User: Which surface does this nanobody cover on its target, a copper-binding protein from Limnobacter?

Target: MKLTTLTKPLLVASFLGLSAIAHAADPNAEVVQGEVKNVLADQGKVTLKHGLIKSMKMPPMTMNYKVKDPAMLKGLQKGDHVEFQLDSDMVIEDIHKK

Starting nanobody: QVQLQESGGGLVQAGGSLRLSCAASGQGYRINFMGWFRQAPGKEREFVALITLSDGRTYYADSVQGRFTISRDNAETTVYLQMNSLKPEDTAVYYCAALATPTGTGLAFDMYWGQGTQVTVSS

Backbone model:
């Protein structure tokens, strides 16, 4: 019996896992308030000063966060007050100016 | 860049103990916080513990409070996670994390991750 018919499980898992997870917003993800301290567009990052992030027990701090899509950085500037959500890898999956 | 080297994972029976270690190295950065996250199969990565390297202040997830203790080495940038009263639900890949600032700017933290070490708690 030759063949294995499905010789692409890895490819399928790769494409589906990446596409589905990366683009879906989690409606239960904590929304965090923050202030933009810098925009690092060439690195795909934004510097945010924020309070406690309860879901991750992250204390108040100023941190550089990667964004999932560099287009999210458009229109942000130092001093903007924003709401944002992090995925479990600490990457911004949504951010918008208030 | 900050580089993190984890060790100490393994297989242990429920109720047992295990100690994880994470050594940090790197130039041009000051490491301010170190800690641990974990990811069980099919689940999202979750926070476990964090320690402030300047004054030793600690933070824990509710699920591990009282059972796990994070600590640091005075002479090296190394942190430990002592895991006691282990349960099967503690089974996960444990990732060391560091929050560090570039020397000279000091404005904001970058996050760095280790490669992960497996902890398996059998019932």
């Amino acid at each position: 019996m030759k063949l294995t018919t499905l010789t692409k499980p890895l490819l399928v898992a790769s494409f589906l896992g990446l596409s589905a997870i990366a683009h879906a917003a989690d409606p239960n993800a904590e929304v965090v308030q923050g202030e933009v301290k810098n925009v690092l567009a060439d690195q795909g990052k934004v510097t945010l000063k924020h309070g406690l992030i309860k879901s991750m027990k992250m204390p108040p701090m100023t941190m550089n966060y990667k964004v999932k899509d560099p287009a999210m950085l458009k229109g942000l500037q130092k001093g903007d007050h924003v709401e944002f959500q992090l995925d479990s890898d600490m990457v911004i999956e949504d951010i918008h100016k208030k | 860049q900050v580089q993190l080297q984890e060790s100490g994972g393994g297989l242990v029976q429920a109720g047992g103990s295990l100690r994880l270690s994470c050594a940090a190295s790197g130039q041009g950065y000051r490491i301010n916080f170190m800690g641990w996250f974990r990811q069980a199969p099919g689940k999202e990565r979750e926070f476990v513990a964090l320690i402030t390297l300047s004054d030793g202040r600690t933070y824990y997830a509710d699920s591990v409070q009282g059972r796990f203790t994070i600590s640091r080495d005075n002479a090296e940038t190394t942190v430990y996670l002592q895991m006691n009263s282990l349960k099967p639900e503690d089974t996960a890949v444990y990732y060391c994390a560091a929050l560090a600032t570039p020397t000279g700017t000091g404005l904001a933290f970058d996050m760095y991750w280790g490669q992960g070490t497996q902890v398996t708690v059998s019932s």

Model: It covers a methionine-rich patch of strands and loops, including the target's Met56 to Asn64 and Ser88 to Met90, with Lys45 alongside. CDR3 lies along the strand from Met61 to Asn64, while CDR1, CDR2 and framework residues also make contact. Numbering is sequential along each chain, with no antibody scheme. All structures and outcomes here are computed, and none has been tested experimentally.

User: Does D110S make a better binder than the starting design?

Model: No, it is predicted to be poorer. Asp110 in CDR3 forms a salt bridge with the target's Lys45 and a hydrogen bond to its Asn64. The variant has no reliable pose, but serine may be too short to reach these partners.

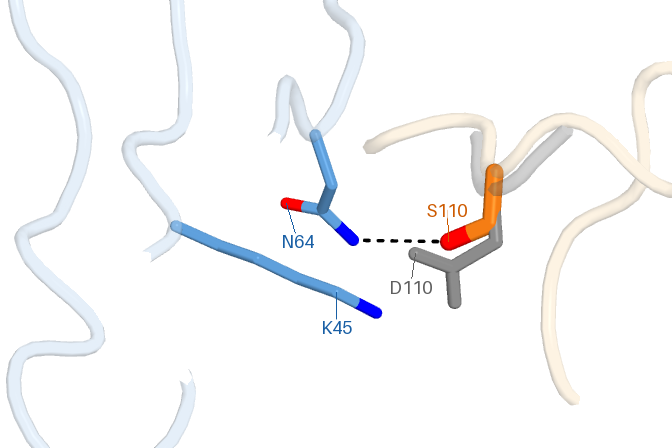
D110S beside target Lys45 and Asn64, with the old side chain gray, the new one orange and target residues blue. In every panel, a dashed line is a polar contact in that particular model; the discussion ignores those that don't recur across predictions.

User: Does F33L hurt or help binding?

Model: It is predicted to hurt. Phe33 in CDR1 rests against the target's Met61, and with leucine the binder cannot be placed confidently. A broad aromatic face probably suits that methionine better.

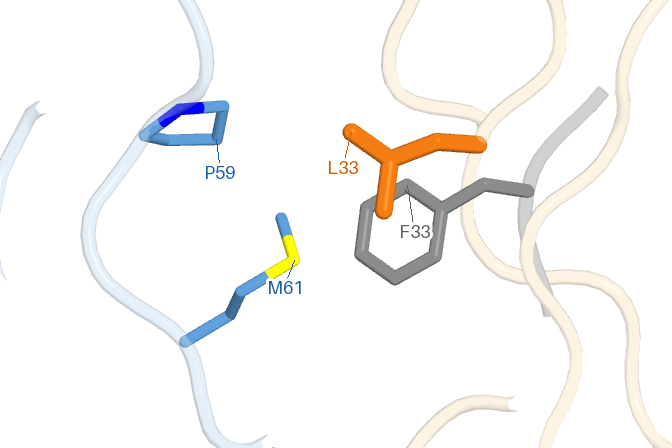
F33L beside target Pro59 and Met61.

User: Would A108E hurt how the binder sticks?

Model: Yes, it is predicted to hurt badly. Ala108 in CDR3 sits against the target's Thr62 and Met63. No dependable pose emerges with glutamate, whose long, charged side chain may not fit so near the strand.

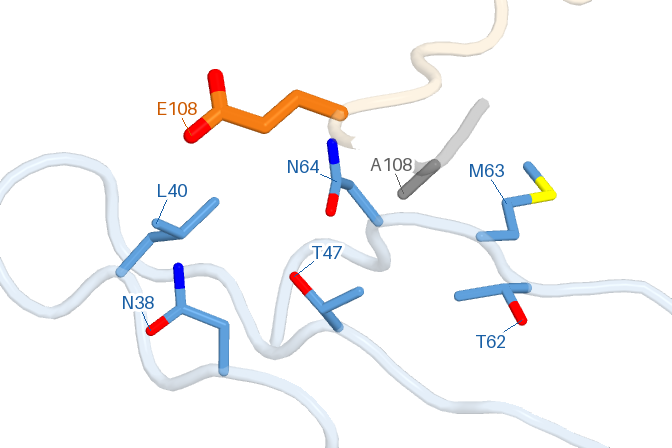
A108E overlaid on the parent's pose, near target Thr47, Thr62, Met63 and Asn64.

User: Would F109S disrupt binding?

Model: Yes, severe disruption is predicted. Phe109 in CDR3 contacts the target's Met61, while its backbone hydrogen-bonds to the backbone of target Thr62 and Asn64. Serine could make those bonds too, yet its pose is uncertain, suggesting that a hydrophobic side chain is also needed.

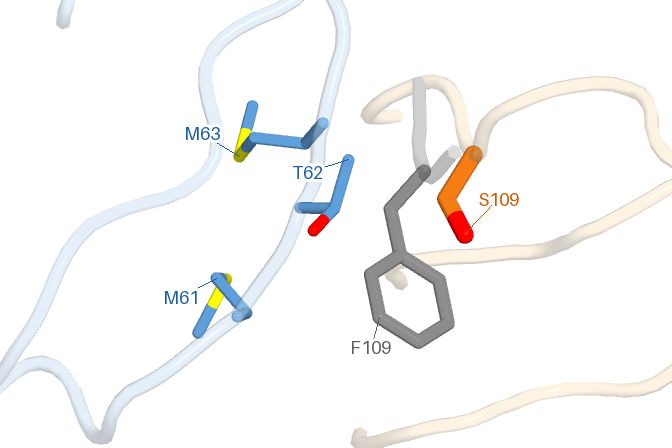
F109S beside target Met61, Thr62 and Met63.

User: Does D110N favour or disfavour binding?

Model: Neither, in the prediction, so the parent sequence stays. Asparagine gives up the salt bridge to the target's Lys45, but keeps the hydrogen bond to its Asn64 and also nestles against that residue. Given the serine result, reaching Asn64 seems to matter more than charge.

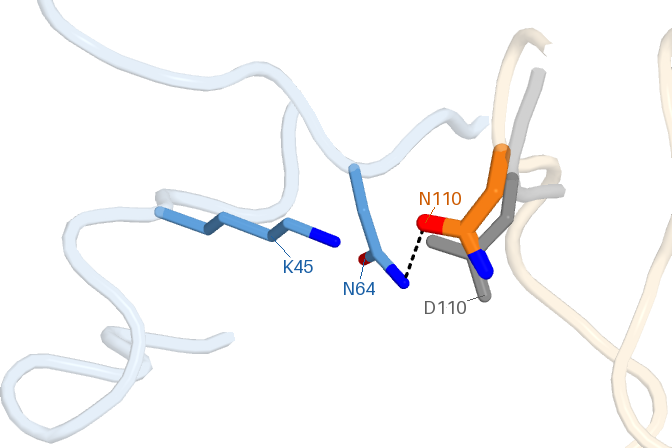
D110N beside target Lys45 and Asn64.

User: What does A108N do to the interaction?

Model: It is expected to loosen it. Alanine's fit against the target's Thr62 and Met63 gives way to an uncertain pose. Asparagine is neutral, so charge alone is unlikely to explain the trouble at this position.

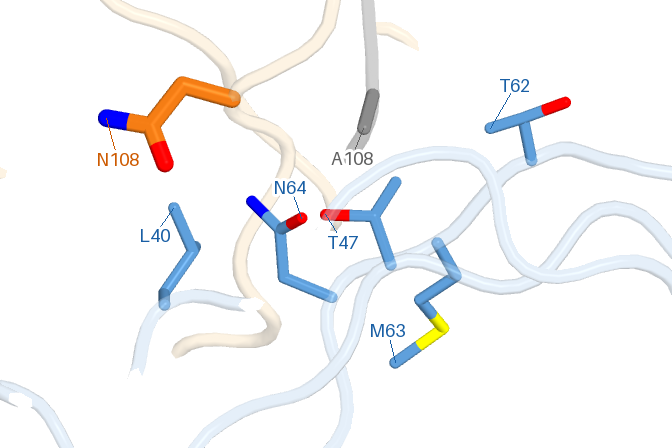
A108N overlaid on the parent's pose, near target Thr47, Thr62, Met63 and Asn64.

User: Is the M111W variant a better binder than the parent sequence?

Model: No, it is modelled as poorer. Met111 in CDR3 lies against the target's Met63 and Met90. Tryptophan yields no trustworthy pose, perhaps because its rigid double ring is too bulky there.

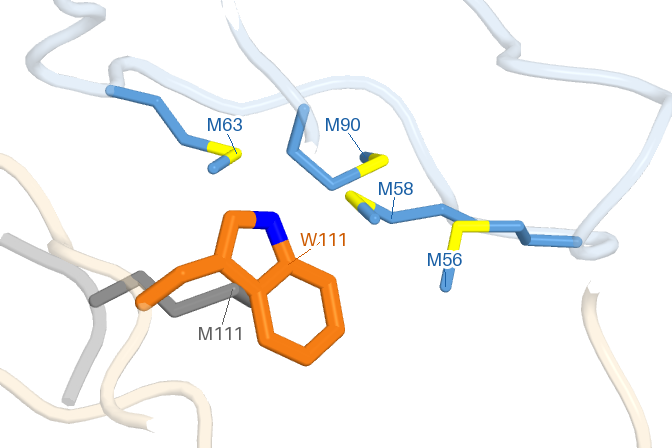
M111W among target Met56, Met58, Met63 and Met90.

User: Do L50V, L99Y, F109W and D110N together hurt or help?

Model: They are predicted to hurt greatly. In the parent, CDR2's Leu50 meets target Pro59, CDR3's Leu99 meets target Met61 and Met63, and Phe109 and Asp110 hold the strand. The variant has no reliable placement. D110N is neutral alone, which casts suspicion on the other mutations without singling one out.

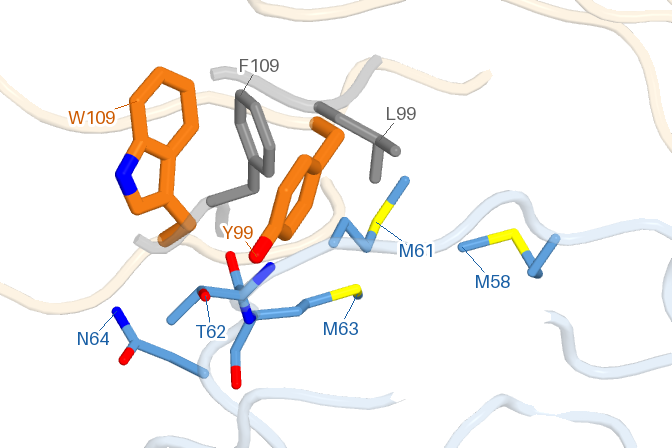
F109W and L99Y overlaid on the parent's pose, near target Met58, Met61 and Met63.

User: Would M111I hurt how the binder sticks?

Model: No, it is predicted to help, and this variant becomes the parent sequence. Isoleucine touches the same target residues, Met63 and Met90, so the contacts do not explain the gain. A compact, less flexible hydrophobic side chain may settle there more easily.

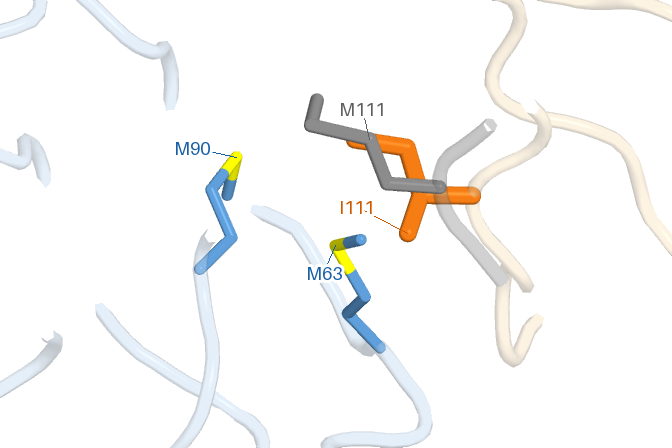
M111I beside target Met63 and Met90.

User: Would L50A, Y59F, L107G and D110L together disrupt binding?

Model: Yes, heavily, by the prediction. In the parent, the binder's Leu50 and Tyr59 graze target Pro59, Tyr59 also grazes target Lys57, and Leu107 brushes target Thr62. The variant's pose is unresolved. Leucine cannot make Asp110's polar bonds to target Lys45 and Asn64, a plausible cause, though the mutations cannot be separated.

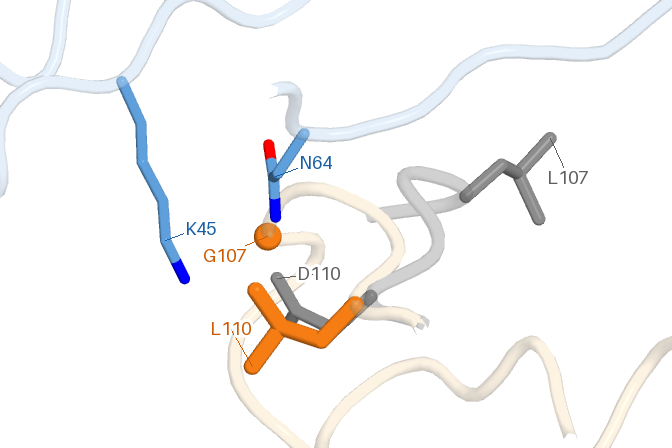
D110L and L107G overlaid on the parent's pose, with target Lys45 and Asn64.

User: Does F109L favour or disfavour binding?

Model: It favours binding in the prediction and joins M111I in the parent sequence. Leucine keeps the backbone bonds to target Thr62 and Asn64 and the contact with Met61, and adds target Met63. An aliphatic side chain may fit between these methionines better than a flat ring.

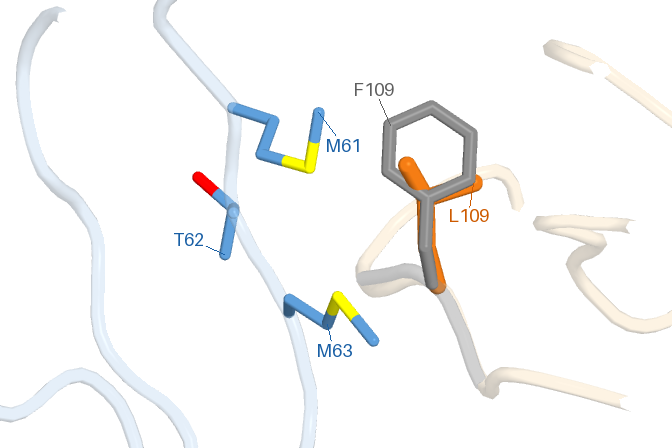
F109L beside target Met61, Thr62 and Met63.

User: What does G106S do to the interaction?

Model: Nothing notable is predicted, and the parent sequence stays. Neither glycine nor serine at this CDR3 position makes lasting contact with the target.

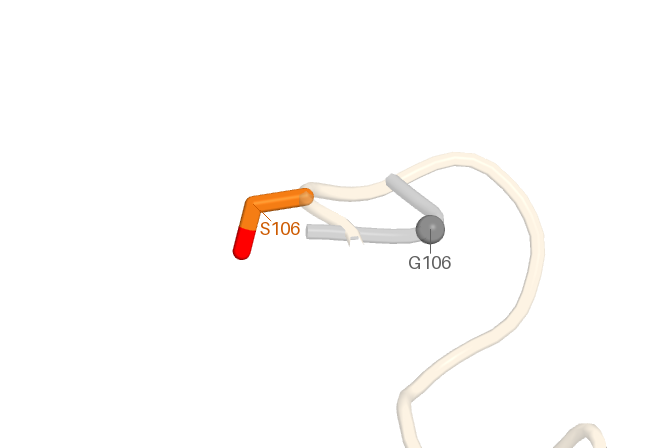
G106S with the old binder overlaid on the new pose, and no target residue near enough to draw.

User: Does I111T make a better binder than the parent sequence?

Model: No, a poorer one is predicted. Isoleucine sits against the target's Met63 and Met90, whereas threonine only skims them. It is branched too, but smaller and polar, which probably suits methionine neighbours less well.

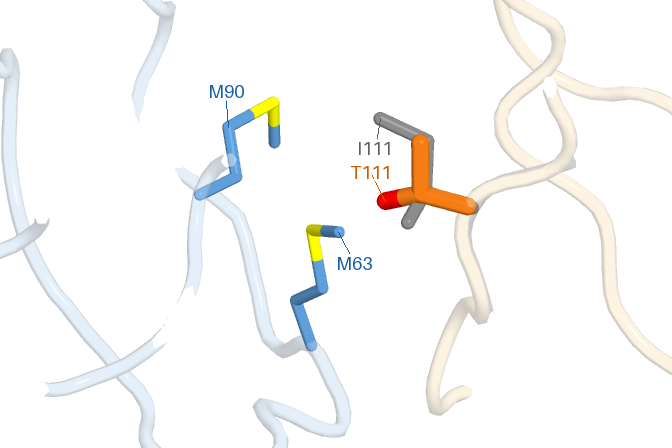
I111T beside target Met63 and Met90.

User: Does L99I hurt or help?

Model: It is predicted to hurt a great deal. Leu99 contacts both Met61 and Met63 on the target, but isoleucine keeps only Met61, and the binder shifts. The two are isomers, so shape is the likely cause: isoleucine branches closer to the backbone.

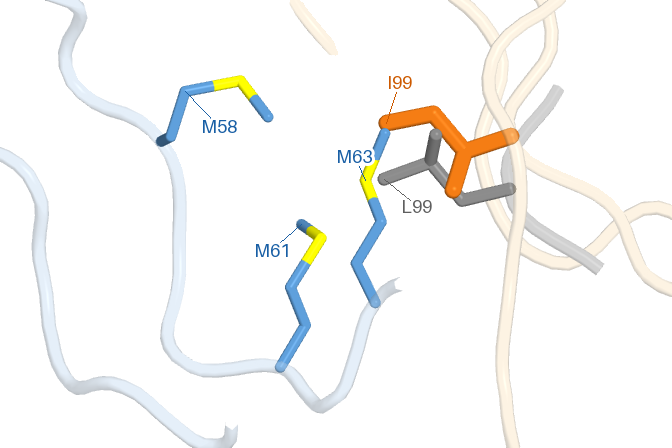
L99I beside target Met58, Met61 and Met63.

User: Would A108S hurt how the binder sticks?

Model: Yes, the computed loss is large. In this parent, Ala108 only lightly touches the target's Thr47, Thr62 and Asn64. Serine gains a hydrogen bond to Asn64, so the contacts do not account for the loss. An extra hydrogen bond is no guarantee of improvement.

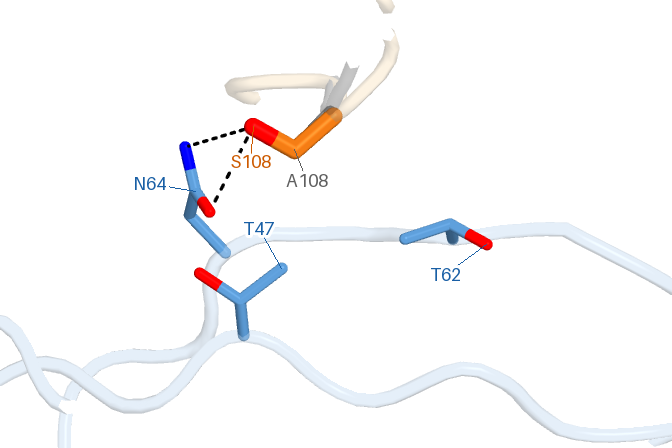
A108S beside target Thr47, Thr62 and Asn64.

User: Would F33I, A108S, L109W and I111V together disrupt binding?

Model: Yes, strong disruption is expected. Ile33 only grazes target Pro59 and Met61, where phenylalanine sits firmly. Trp109 keeps the backbone bonds but loses target Met63, Val111 loses target Met90, and the binder's Tyr59 leaves target Pro59.

There are new contacts too: Ser108 meets target Thr62 and bonds to Asn64, Leu99 reaches target Met58, and Trp113 reaches target Met90. A108S is very damaging alone, so the other mutations' shares are unclear.

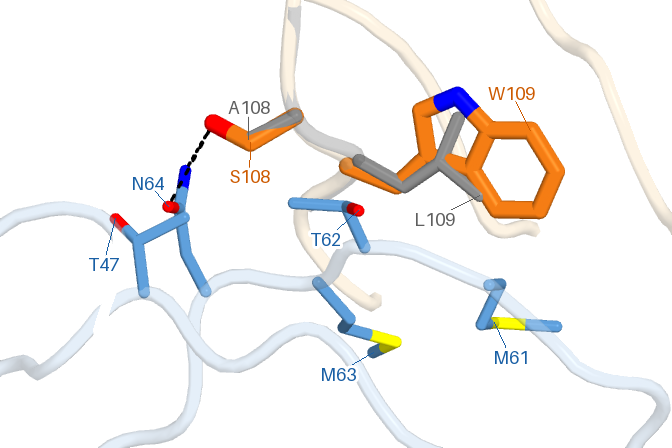
L109W and A108S near target Thr47, Met61, Thr62, Met63 and Asn64.

User: Does A108G favour or disfavour binding?

Model: It is predicted to favour binding, and is carried into the parent sequence. Alanine's faint contacts give way to a hydrogen bond from glycine's backbone to the target's Asn64. The binder's Glu44 also gains a hydrogen bond to target Ser88, although Ile111 eases off target Met63. Since glutamate, asparagine and serine all do worse than alanine, having no side chain may let the loop approach the strand more comfortably.

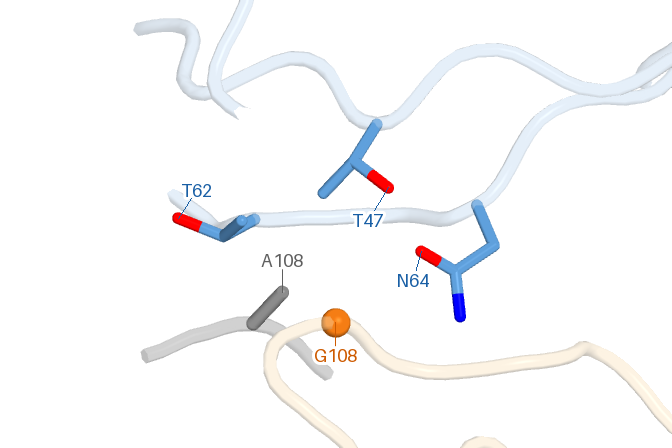
A108G beside target Thr47, Thr62 and Asn64.

User: What do Y59V, T103P, L109M and I111V together do to the interaction?

Model: They are predicted to tighten it, and all enter the parent sequence. The binder's position 59 moves its contact from target Pro59 to Lys57, and neighbouring Tyr60 gains a backbone hydrogen bond to that lysine. Trp113 now meets target Asp89, while Phe47 loses target Met58 and Leu50 loses target Pro59.

In CDR3, Met109 keeps leucine's contacts, Val111 skims target Met63 and Met90 as isoleucine does, and position 103 has no stable contact either way. The rearrangement around Lys57 may contribute, but no single mutation can be credited.

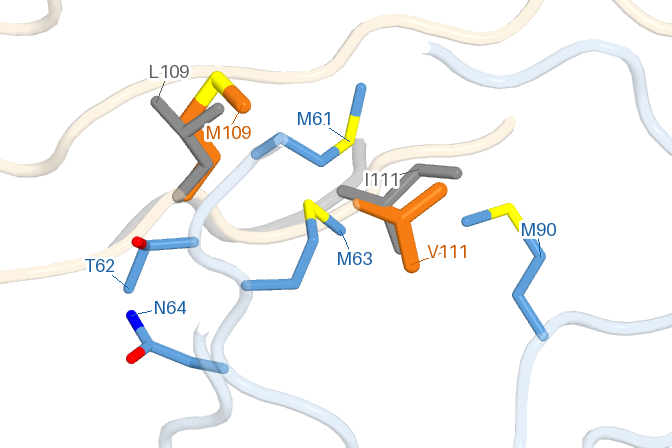
L109M and I111V near target Met61, Thr62, Met63, Asn64 and Met90.

User: Do F33N, V59Y, G108P and M109L together make a better binder than the parent sequence?

Model: No, a far poorer one is predicted. Asn33 loses target Pro59 and hardly reaches Met61, while Tyr59 switches from target Lys57 back to Pro59. Pro108 presses against target Thr47 and Thr62 through Asn64, but lacks glycine's backbone hydrogen bond. Leu109 loses both target methionines and the bond to Thr62, keeping only the one to Asn64.

New contacts of Leu50 with target Pro59 and Val111 with target Met63 do not compensate. Tyr59 and Leu109 both appear in earlier parents, so F33N and G108P are likelier causes, though neither is isolated.

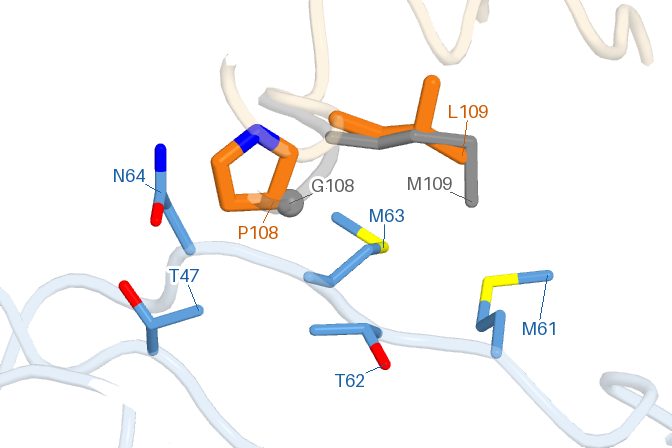
M109L and G108P near target Thr47, Met61, Thr62, Met63 and Asn64.

User: Which design is best overall, and what does this target want from a binder?

Model: The best carries Y59V, T103P, A108G, F109M and M111V relative to the start. It is predicted to bind far better, with a confidently modelled interface.

Final nanobody: QVQLQESGGGLVQAGGSLRLSCAASGQGYRINFMGWFRQAPGKEREFVALITLSDGRTVYADSVQGRFTISRDNAETTVYLQMNSLKPEDTAVYYCAALATPPGTGLGMDVYWGQGTQVTVSS

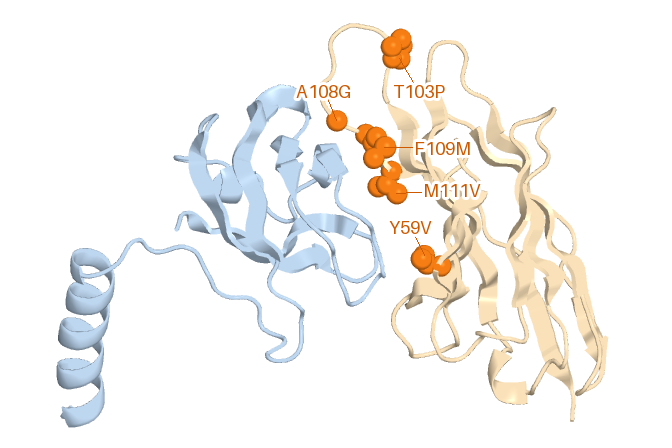
The final complex, with the target pale blue, the binder pale orange and side chains that differ from the start as orange spheres.

The predictions favour a CDR3 whose backbone bonds to the target's Thr62 and Asn64, with hydrophobic side chains covering the nearby methionines. On the binder, that means glycine at 108, leucine or methionine at 109, leucine at 99 and phenylalanine at 33. Position 111 suits isoleucine, or valine in the final combination. Position 110 takes aspartate or asparagine, either of which hydrogen-bonds to target Asn64.

Around this core, the binder's Phe47, Val59, Tyr60 and Asp62 gather at target Lys57, while Glu44, Arg45 and Trp113 cover target Ser88 to Met90. Apart from position 59, these are never mutated, so their importance is inferred from contacts alone.

The predictions disfavour anything larger than alanine at binder position 108, serine at 109 or 110, tryptophan or threonine at 111, isoleucine at 99 and leucine at 33. A close hydrophobic fit and backbone pairing appear to count for more than added bulk or extra side-chain hydrogen bonds.